Biochemist: This site on TonB offers an exposed strand edge and a hydrophobic, proline-rich patch, bordered by arginines. How does a 70-residue minibinder satisfy backbone hydrogen bonds, cover nonpolar surface and accommodate all that charge?

The target sequence is: MHAGTTPSKRTESRTEQTGVDRPARPIAGNPPPRYPRRARRQGVEGRVLIRVVVGADGRVGATTLIESSGHRLLDDAALRAVARWRFAPAWQAGRAVAAQLTVPVIFRLESG

The starting binder is: MEEKEARSFKEYAEYLKENGEFEEESKDKDGYLEWYMFNGTLWAIYVGKDPDVKPPKQYNGKLILPKKKR

Computed backbone of the complex, before any changes:
Amino acid sequence: MHAGTTPSKRTESRTEQTGVDRPARPIAGNPPPRYPRRARRQGVEGRVLIRVVVGADGRVGATTLIESSGHRLLDDAALRAVARWRFAPAWQAGRAVAAQLTVPVIFRLESG
Amino acid sequence: MEEKEARSFKEYAEYLKENGEFEEESKDKDGYLEWYMFNGTLWAIYVGKDPDVKPPKQYNGKLILPKKKR
Repeated sequence: MHAGTTPSKRTESRTEQTGVDRPARPIAGNPPPRYPRRARRQGVEGRVLIRVVVGADGRVGATTLIESSGHRLLDDAALRAVARWRFAPAWQAGRAVAAQLTVPVIFRLESG
Repeated sequence: MEEKEARSFKEYAEYLKENGEFEEESKDKDGYLEWYMFNGTLWAIYVGKDPDVKPPKQYNGKLILPKKKR
């Protein structure tokens, strides 16, 4: 916990995908979010906007909830899933670079 | 320049699928995750499957469809 002073350098991952030659892309096999049982049972859907820093190694670093779905269970499920995801990193000028993405995560139910 | 509005998350997801570029997918026992690139934004769409699910509850917010760049 003693390393908590680094948040003051928020501009470190300021490269947006729009400024890169190749955007970060998901790898195969990323685990889906868990659709919370209560939300599924109640028919609740939503969209969560999450800011994700993807390092040059493709790992997810900082994540920030930008816009809530209006349902905390969906928000939490999205944040937990994003933290476990991996990406092919963004590329710029012939090298992998860290990039900041805003990822909308949509929870939708398919009814039969 | 009218903004288009989706009537449901189903319609929203279908718009992204029809107008975006498929990237990846994965599945688990309860549903599937699909990824689409649309206007430089990467969208993650998780579809939960449940045989007992009635029609989803009505969404009370606005679902403004992202505009195509071009």

Structural biologist: All the structures and binding changes here come from computation, not measurement. The binder's third strand pairs with the target's edge along P104, I106 and R108, while its other strands and its helix cover the flanks. Each round makes substitutions in the baseline, the best binder so far.

Biochemist: What does E23R do in the first strand?

Structural biologist: Binder E23 forms a salt bridge with target R25. The variant is a poorer predicted binder. Its arginine sits near R25, probably turning attraction into repulsion, so the starting design stays.

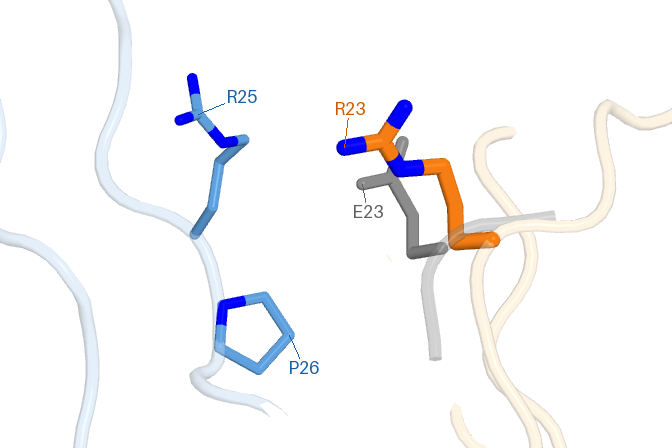
E23R beside target R25 and P26, with the old side chain gray, the new one orange and target residues blue. Throughout, dashed lines are the polar contacts of just the one model drawn; only those that persist from model to model count as bonds in the text.

Biochemist: And K10R+L33V?

Structural biologist: K10, in the binder's helix, lies against target R108, while L33, in its second strand, touches target P32 and W85. Predicted affinity is far lower. The new arginine still meets R108, positive charge beside positive charge, and valine keeps P32 but loses W85. Either repulsion or a shorter hydrophobic reach could be responsible.

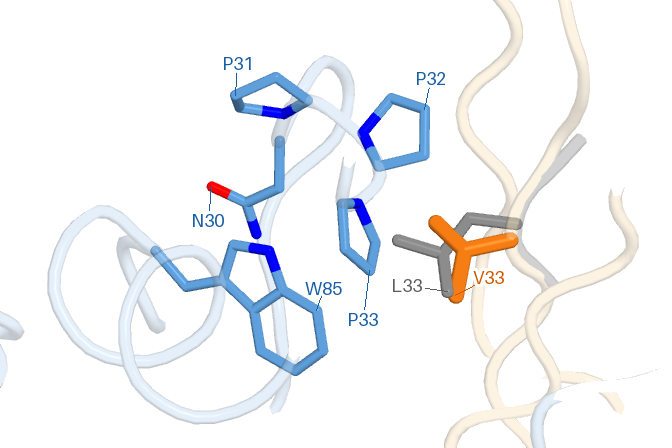
L33V with target N30 through P33 and W85.

Biochemist: What about K10M alone?

Structural biologist: This replaces the lysine beside target R108 with an uncharged side chain. It is expected to hurt greatly, and no reliable binding arrangement emerges. Removing a like charge might seem helpful, so the contacts don't explain this result.

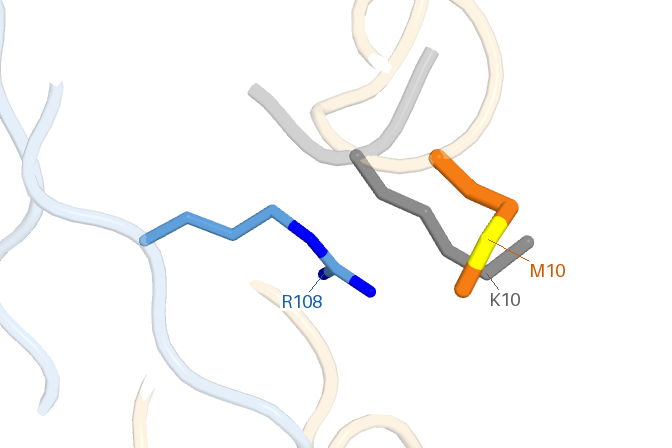
K10M near target R108, overlaid on the baseline's pose.

Biochemist: How does F9H+K57N fare?

Structural biologist: Binder F9, in the helix, covers target E45, G46 and R47. Binder K57, in a loop, touches target Q42 and shares a backbone hydrogen bond with target G43. The pair gives a much poorer predicted binder that cannot be placed with confidence. Smaller, more polar histidine may cover that surface less well, but the two effects aren't separated.

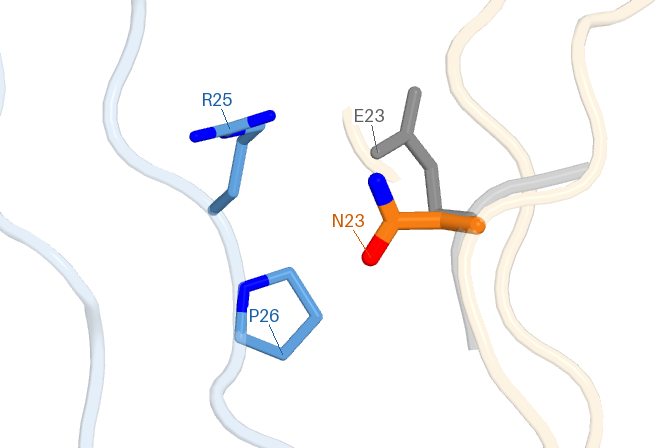
E23N beside target R25 and P26.

Biochemist: That skips a round. Just before F9H+K57N comes E23N+D30Y. What happens there?

Structural biologist: Binder E23 has its salt bridge to target R25, and the backbone of binder loop residue D30 hydrogen-bonds to target R40. Predicted affinity is much lower. Asparagine only grazes target R25 and P26, and tyrosine finds no stable partner. New salt bridges, from binder K49 to target E110 and binder D50 to target R40, apparently cannot offset this and the packing lost at target P26, I27 and F87. Neither this pair nor F9H+K57N is kept.

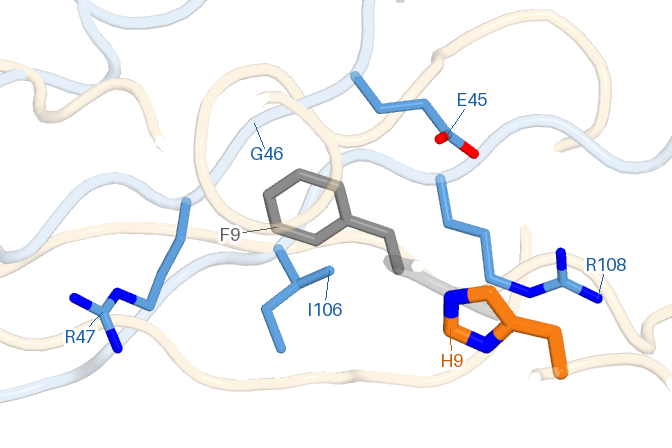
F9H with target E45, G46, R47, I106 and R108, overlaid on the baseline's pose.

Biochemist: What comes of F9W+Y46F?

Structural biologist: Binder F9 rests on target E45 through R47. Y46, in the binder's third strand, sits among target P32, P33, Y35 and F107, pairing its backbone with target I106 and R108. This is a better predicted binder and becomes the baseline. Tryptophan keeps the old contacts and adds target I106, while phenylalanine preserves those of tyrosine. Binder W43 also gains target R47, and binder V47 gains target R108, though binder K57 leaves target Q42. A broader ring may improve coverage, and shedding a hydroxyl may suit the nonpolar pocket, but neither substitution can take sole credit.

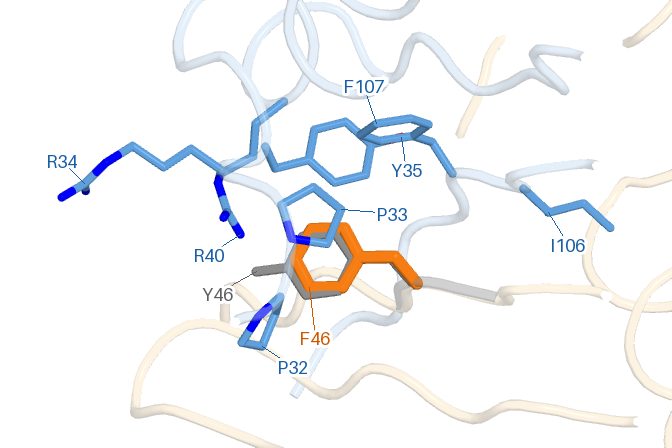
Y46F among target P32, P33, Y35, R40 and F107.

Biochemist: Where does Y32I+V47A lead?

Structural biologist: Y32, in the binder's second strand, hydrogen-bonds to target E110, and V47, in its third, touches target R108 and E110. Predicted affinity is about the same, so the baseline stands. Isoleucine makes no lasting contact, and alanine just brushes valine's partners. Those side-chain contacts seem to contribute little.

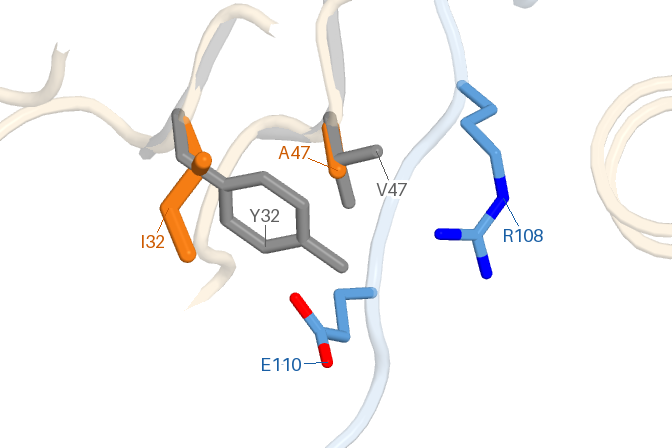
Y32I+V47A beside target R108 and E110.

Biochemist: And W9H+D50Q?

Structural biologist: Binder W9 spans target E45, G46, R47 and I106. Binder loop residue D50 touches target R40 and has a backbone hydrogen bond with target E110. The combination is expected to hurt. Histidine retains only E45 and G46, glutamine shifts to target L109, and binder W43 loses target R47. Both histidine variants are consistent with a preference for a larger, less polar ring, though each includes another substitution.

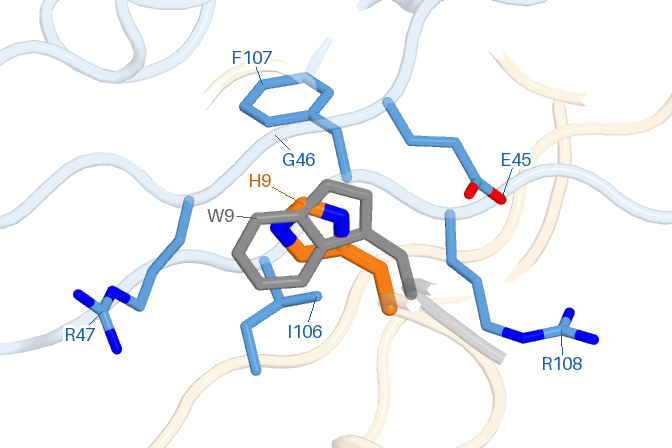
W9H with target E45 through R47 and I106 through R108.

Biochemist: What happens with L33R+K49I?

Structural biologist: In this baseline, binder L33 nestles against target P32, P33 and W85. Binder loop residue K49 forms a salt bridge with target E110, and its backbone bonds to target R40. Predicted affinity is far lower, with no dependable model of the complex. Putting charge into a hydrophobic patch is a plausible cause, as is removing the salt bridge.

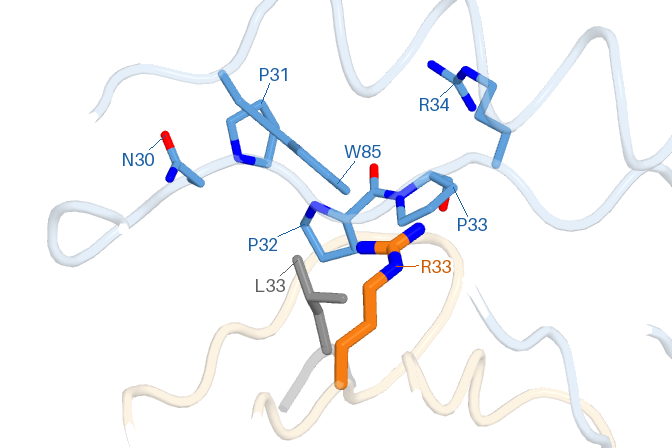
L33R with target N30 through R34 and W85, overlaid on the baseline's pose.

Biochemist: How about D50N by itself?

Structural biologist: The binder's aspartate touches target R40 and bonds to the backbone of target E110. The substitution is expected to make little difference and isn't kept. Asparagine, similar in size but neutral, still rests on R40, suggesting that the negative charge is dispensable here.

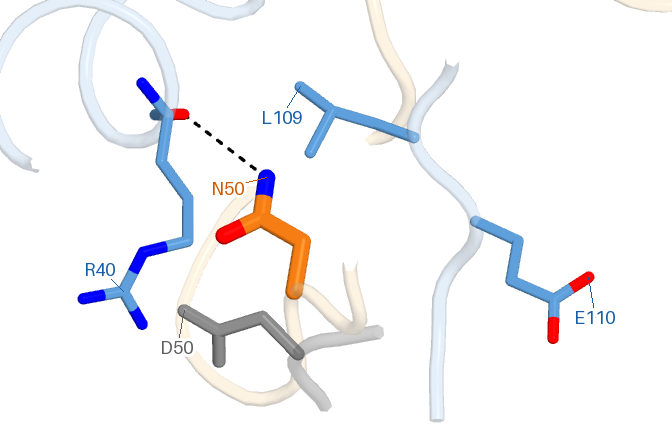
D50N near target R40, L109 and E110.

Biochemist: What does A13L+E24N do?

Structural biologist: A13, in the binder's helix, hardly reaches target R108. E24, in its first strand, lies along target P26, I27 and A28. The result is a poorer predicted binder. Leucine now presses against R108, and asparagine hydrogen-bonds to the backbone of P26 and I27. However, binder K10 loses R108 and binder W43 loses target R47. Leucine may displace the lysine, or the new hydrogen bonds may not repay the cost of stripping water from asparagine.

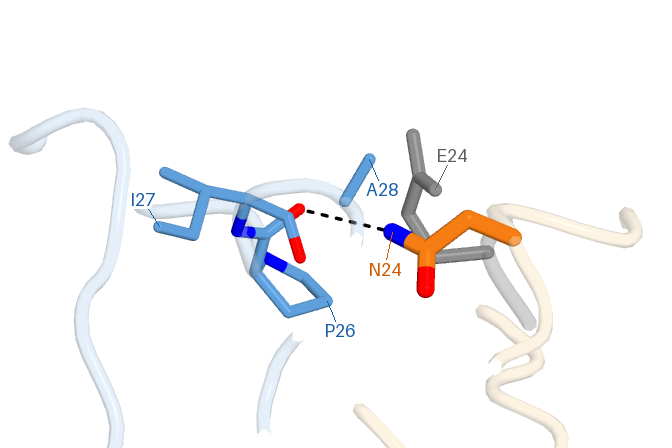
E24N alongside target P26, I27 and A28.

Biochemist: And K27R?

Structural biologist: K27, in the binder's first strand, only skims target P32. Predicted affinity is essentially unchanged, and the baseline stays. Arginine is just as peripheral, which probably explains the indifference.

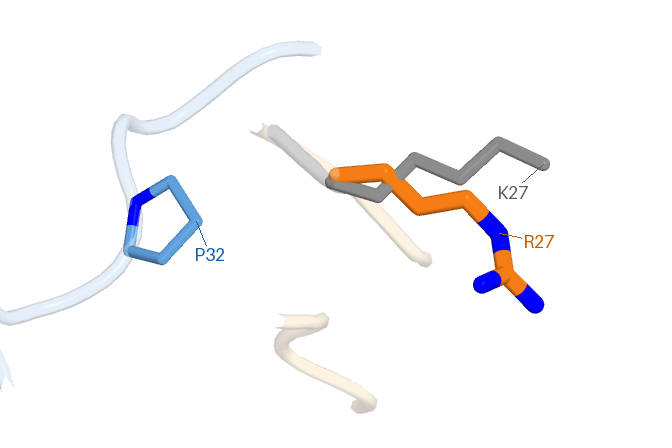
K27R near target P32.

Biochemist: What is the effect of V47P?

Structural biologist: Binder V47 contacts target R108 and E110 from within the pairing strand. Proline is expected to hurt severely, and the binder's placement becomes uncertain. Since alanine is tolerated here alongside Y32I, lost side-chain contact is an unlikely explanation. Proline lacks a backbone NH and restricts backbone geometry, so it probably distorts the strand between binder F46 and G48, which both hydrogen-bond to the target.

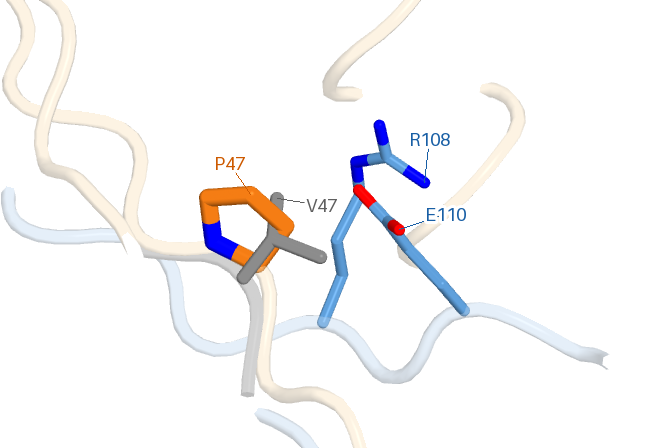
V47P beside target R108 and E110, overlaid on the baseline's pose.

Biochemist: How does I45H+F46Y turn out?

Structural biologist: In that same strand, binder I45 leans on target I106, and binder F46 occupies the pocket of target P32, P33, Y35 and F107. This is a far poorer predicted binder, without a trustworthy bound structure. The starting design accommodates tyrosine at 46, so suspicion falls on polar histidine beside I106, although this round doesn't isolate it.

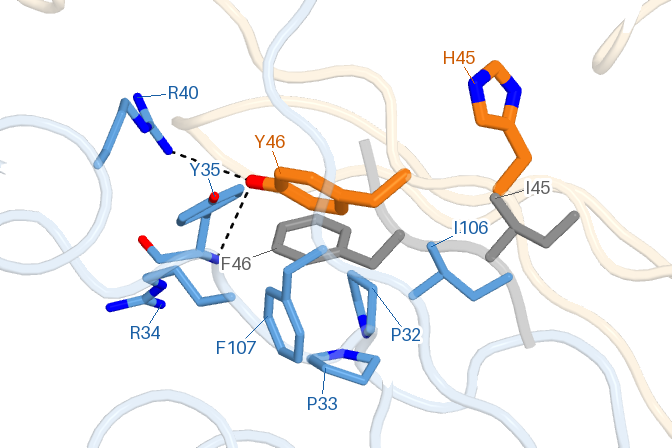
I45H+F46Y with target P32, P33, Y35, I106 and F107, overlaid on the baseline's pose.

Biochemist: What about E24V?

Structural biologist: Binder E24 lays a charged side chain across target P26, I27 and A28. Predicted affinity is higher with valine, which joins the baseline. It contacts P26 and A28, and as a nonpolar, strand-favoring residue it probably suits this surface better than glutamate or asparagine. Distant contacts shift too: binder K10 gains target G112, while binder Y32 loses its hydrogen bond to target E110.

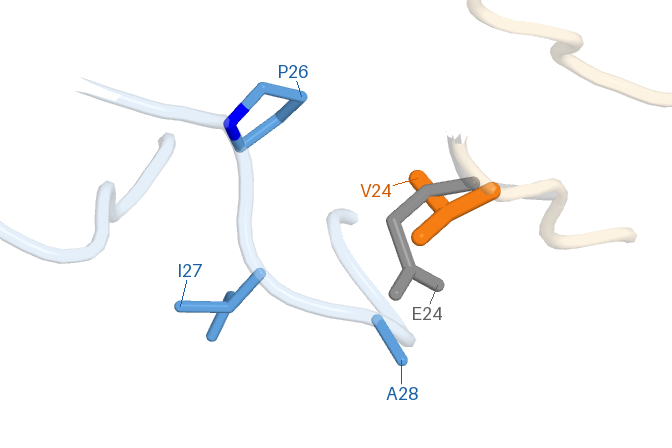
E24V alongside target P26, I27 and A28.

Biochemist: And K57N+K69R?

Structural biologist: Neither of these binder loop lysines has a consistent target partner in the current baseline. Predicted affinity stays about level, so neither substitution is carried forward. Asparagine remains unengaged, while arginine touches target R14 and hydrogen-bonds to its backbone, to no evident benefit. The tolerance of K57N hints that F9H is the trouble in their earlier pairing, though binder K57 does contact the target in that older baseline.

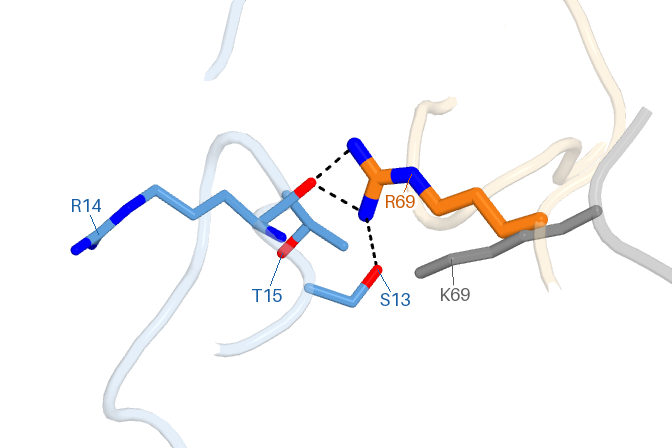
K69R near target S13, R14 and T15.

Biochemist: What does W43Y do?

Structural biologist: W43, in the binder's third strand, bridges target R47, P104 and I106. The substitution is expected to hurt. Tyrosine holds only P104, presumably because its smaller ring cannot span the same surface.

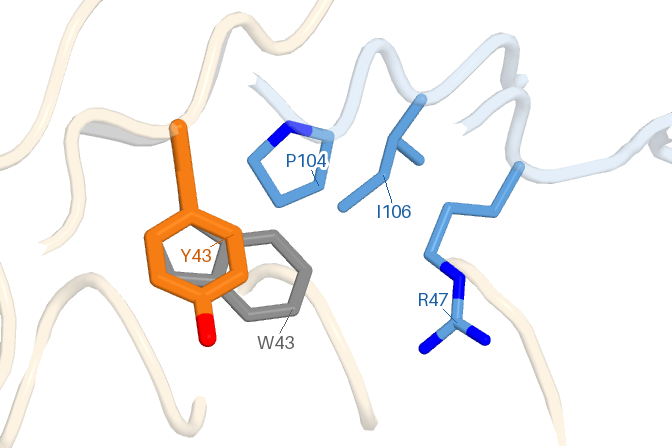
W43Y with target R47, P104 and I106.

Biochemist: Which design comes out best overall?

Structural biologist: The one carrying F9W+E24V+Y46F. It is a better predicted binder than the start, with a confidently modelled interface.

Its sequence is: MEEKEARSWKEYAEYLKENGEFEVESKDKDGYLEWYMFNGTLWAIFVGKDPDVKPPKQYNGKLILPKKKR

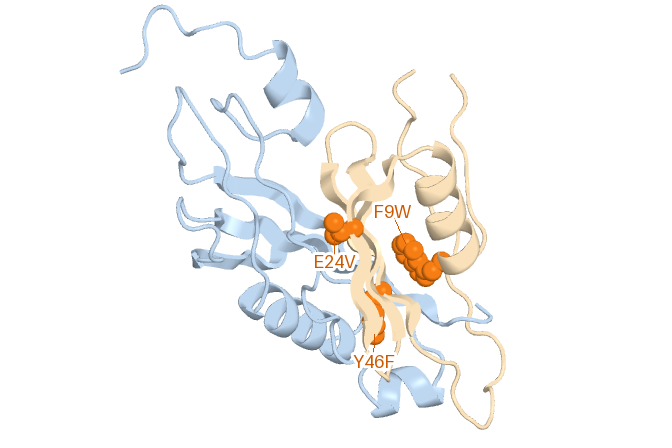
The final complex, with the target pale blue, the binder pale orange and side chains that differ from the start as orange spheres.

Biochemist: So what does this target want from a binder?

Structural biologist: The predictions favor an undistorted strand whose backbone, at binder A44, F46 and G48, pairs with target P104, I106, R108 and E110. Around it they favor broad aromatics at binder positions 9 and 43, covering target R47 and I106, and an aromatic at 46 among target P32, P33, Y35 and F107. Nonpolar side chains suit binder position 24 against target P26 and A28, and apparently 33 against target W85 and 45 against target I106. Binder W35 also covers the hydrophobic patch, though no round varies it.

Among charged positions, the predictions favor glutamate at binder 23, opposite target R25, and lysine at binder 10, for unclear reasons. Binder positions 27, 32, 50, 57 and 69 each tolerate a substitution. The things to avoid are proline in the pairing strand, positive charge facing target R25, smaller rings in place of binder W9 or W43 and, judging from paired substitutions, polar or charged side chains on the hydrophobic contacts.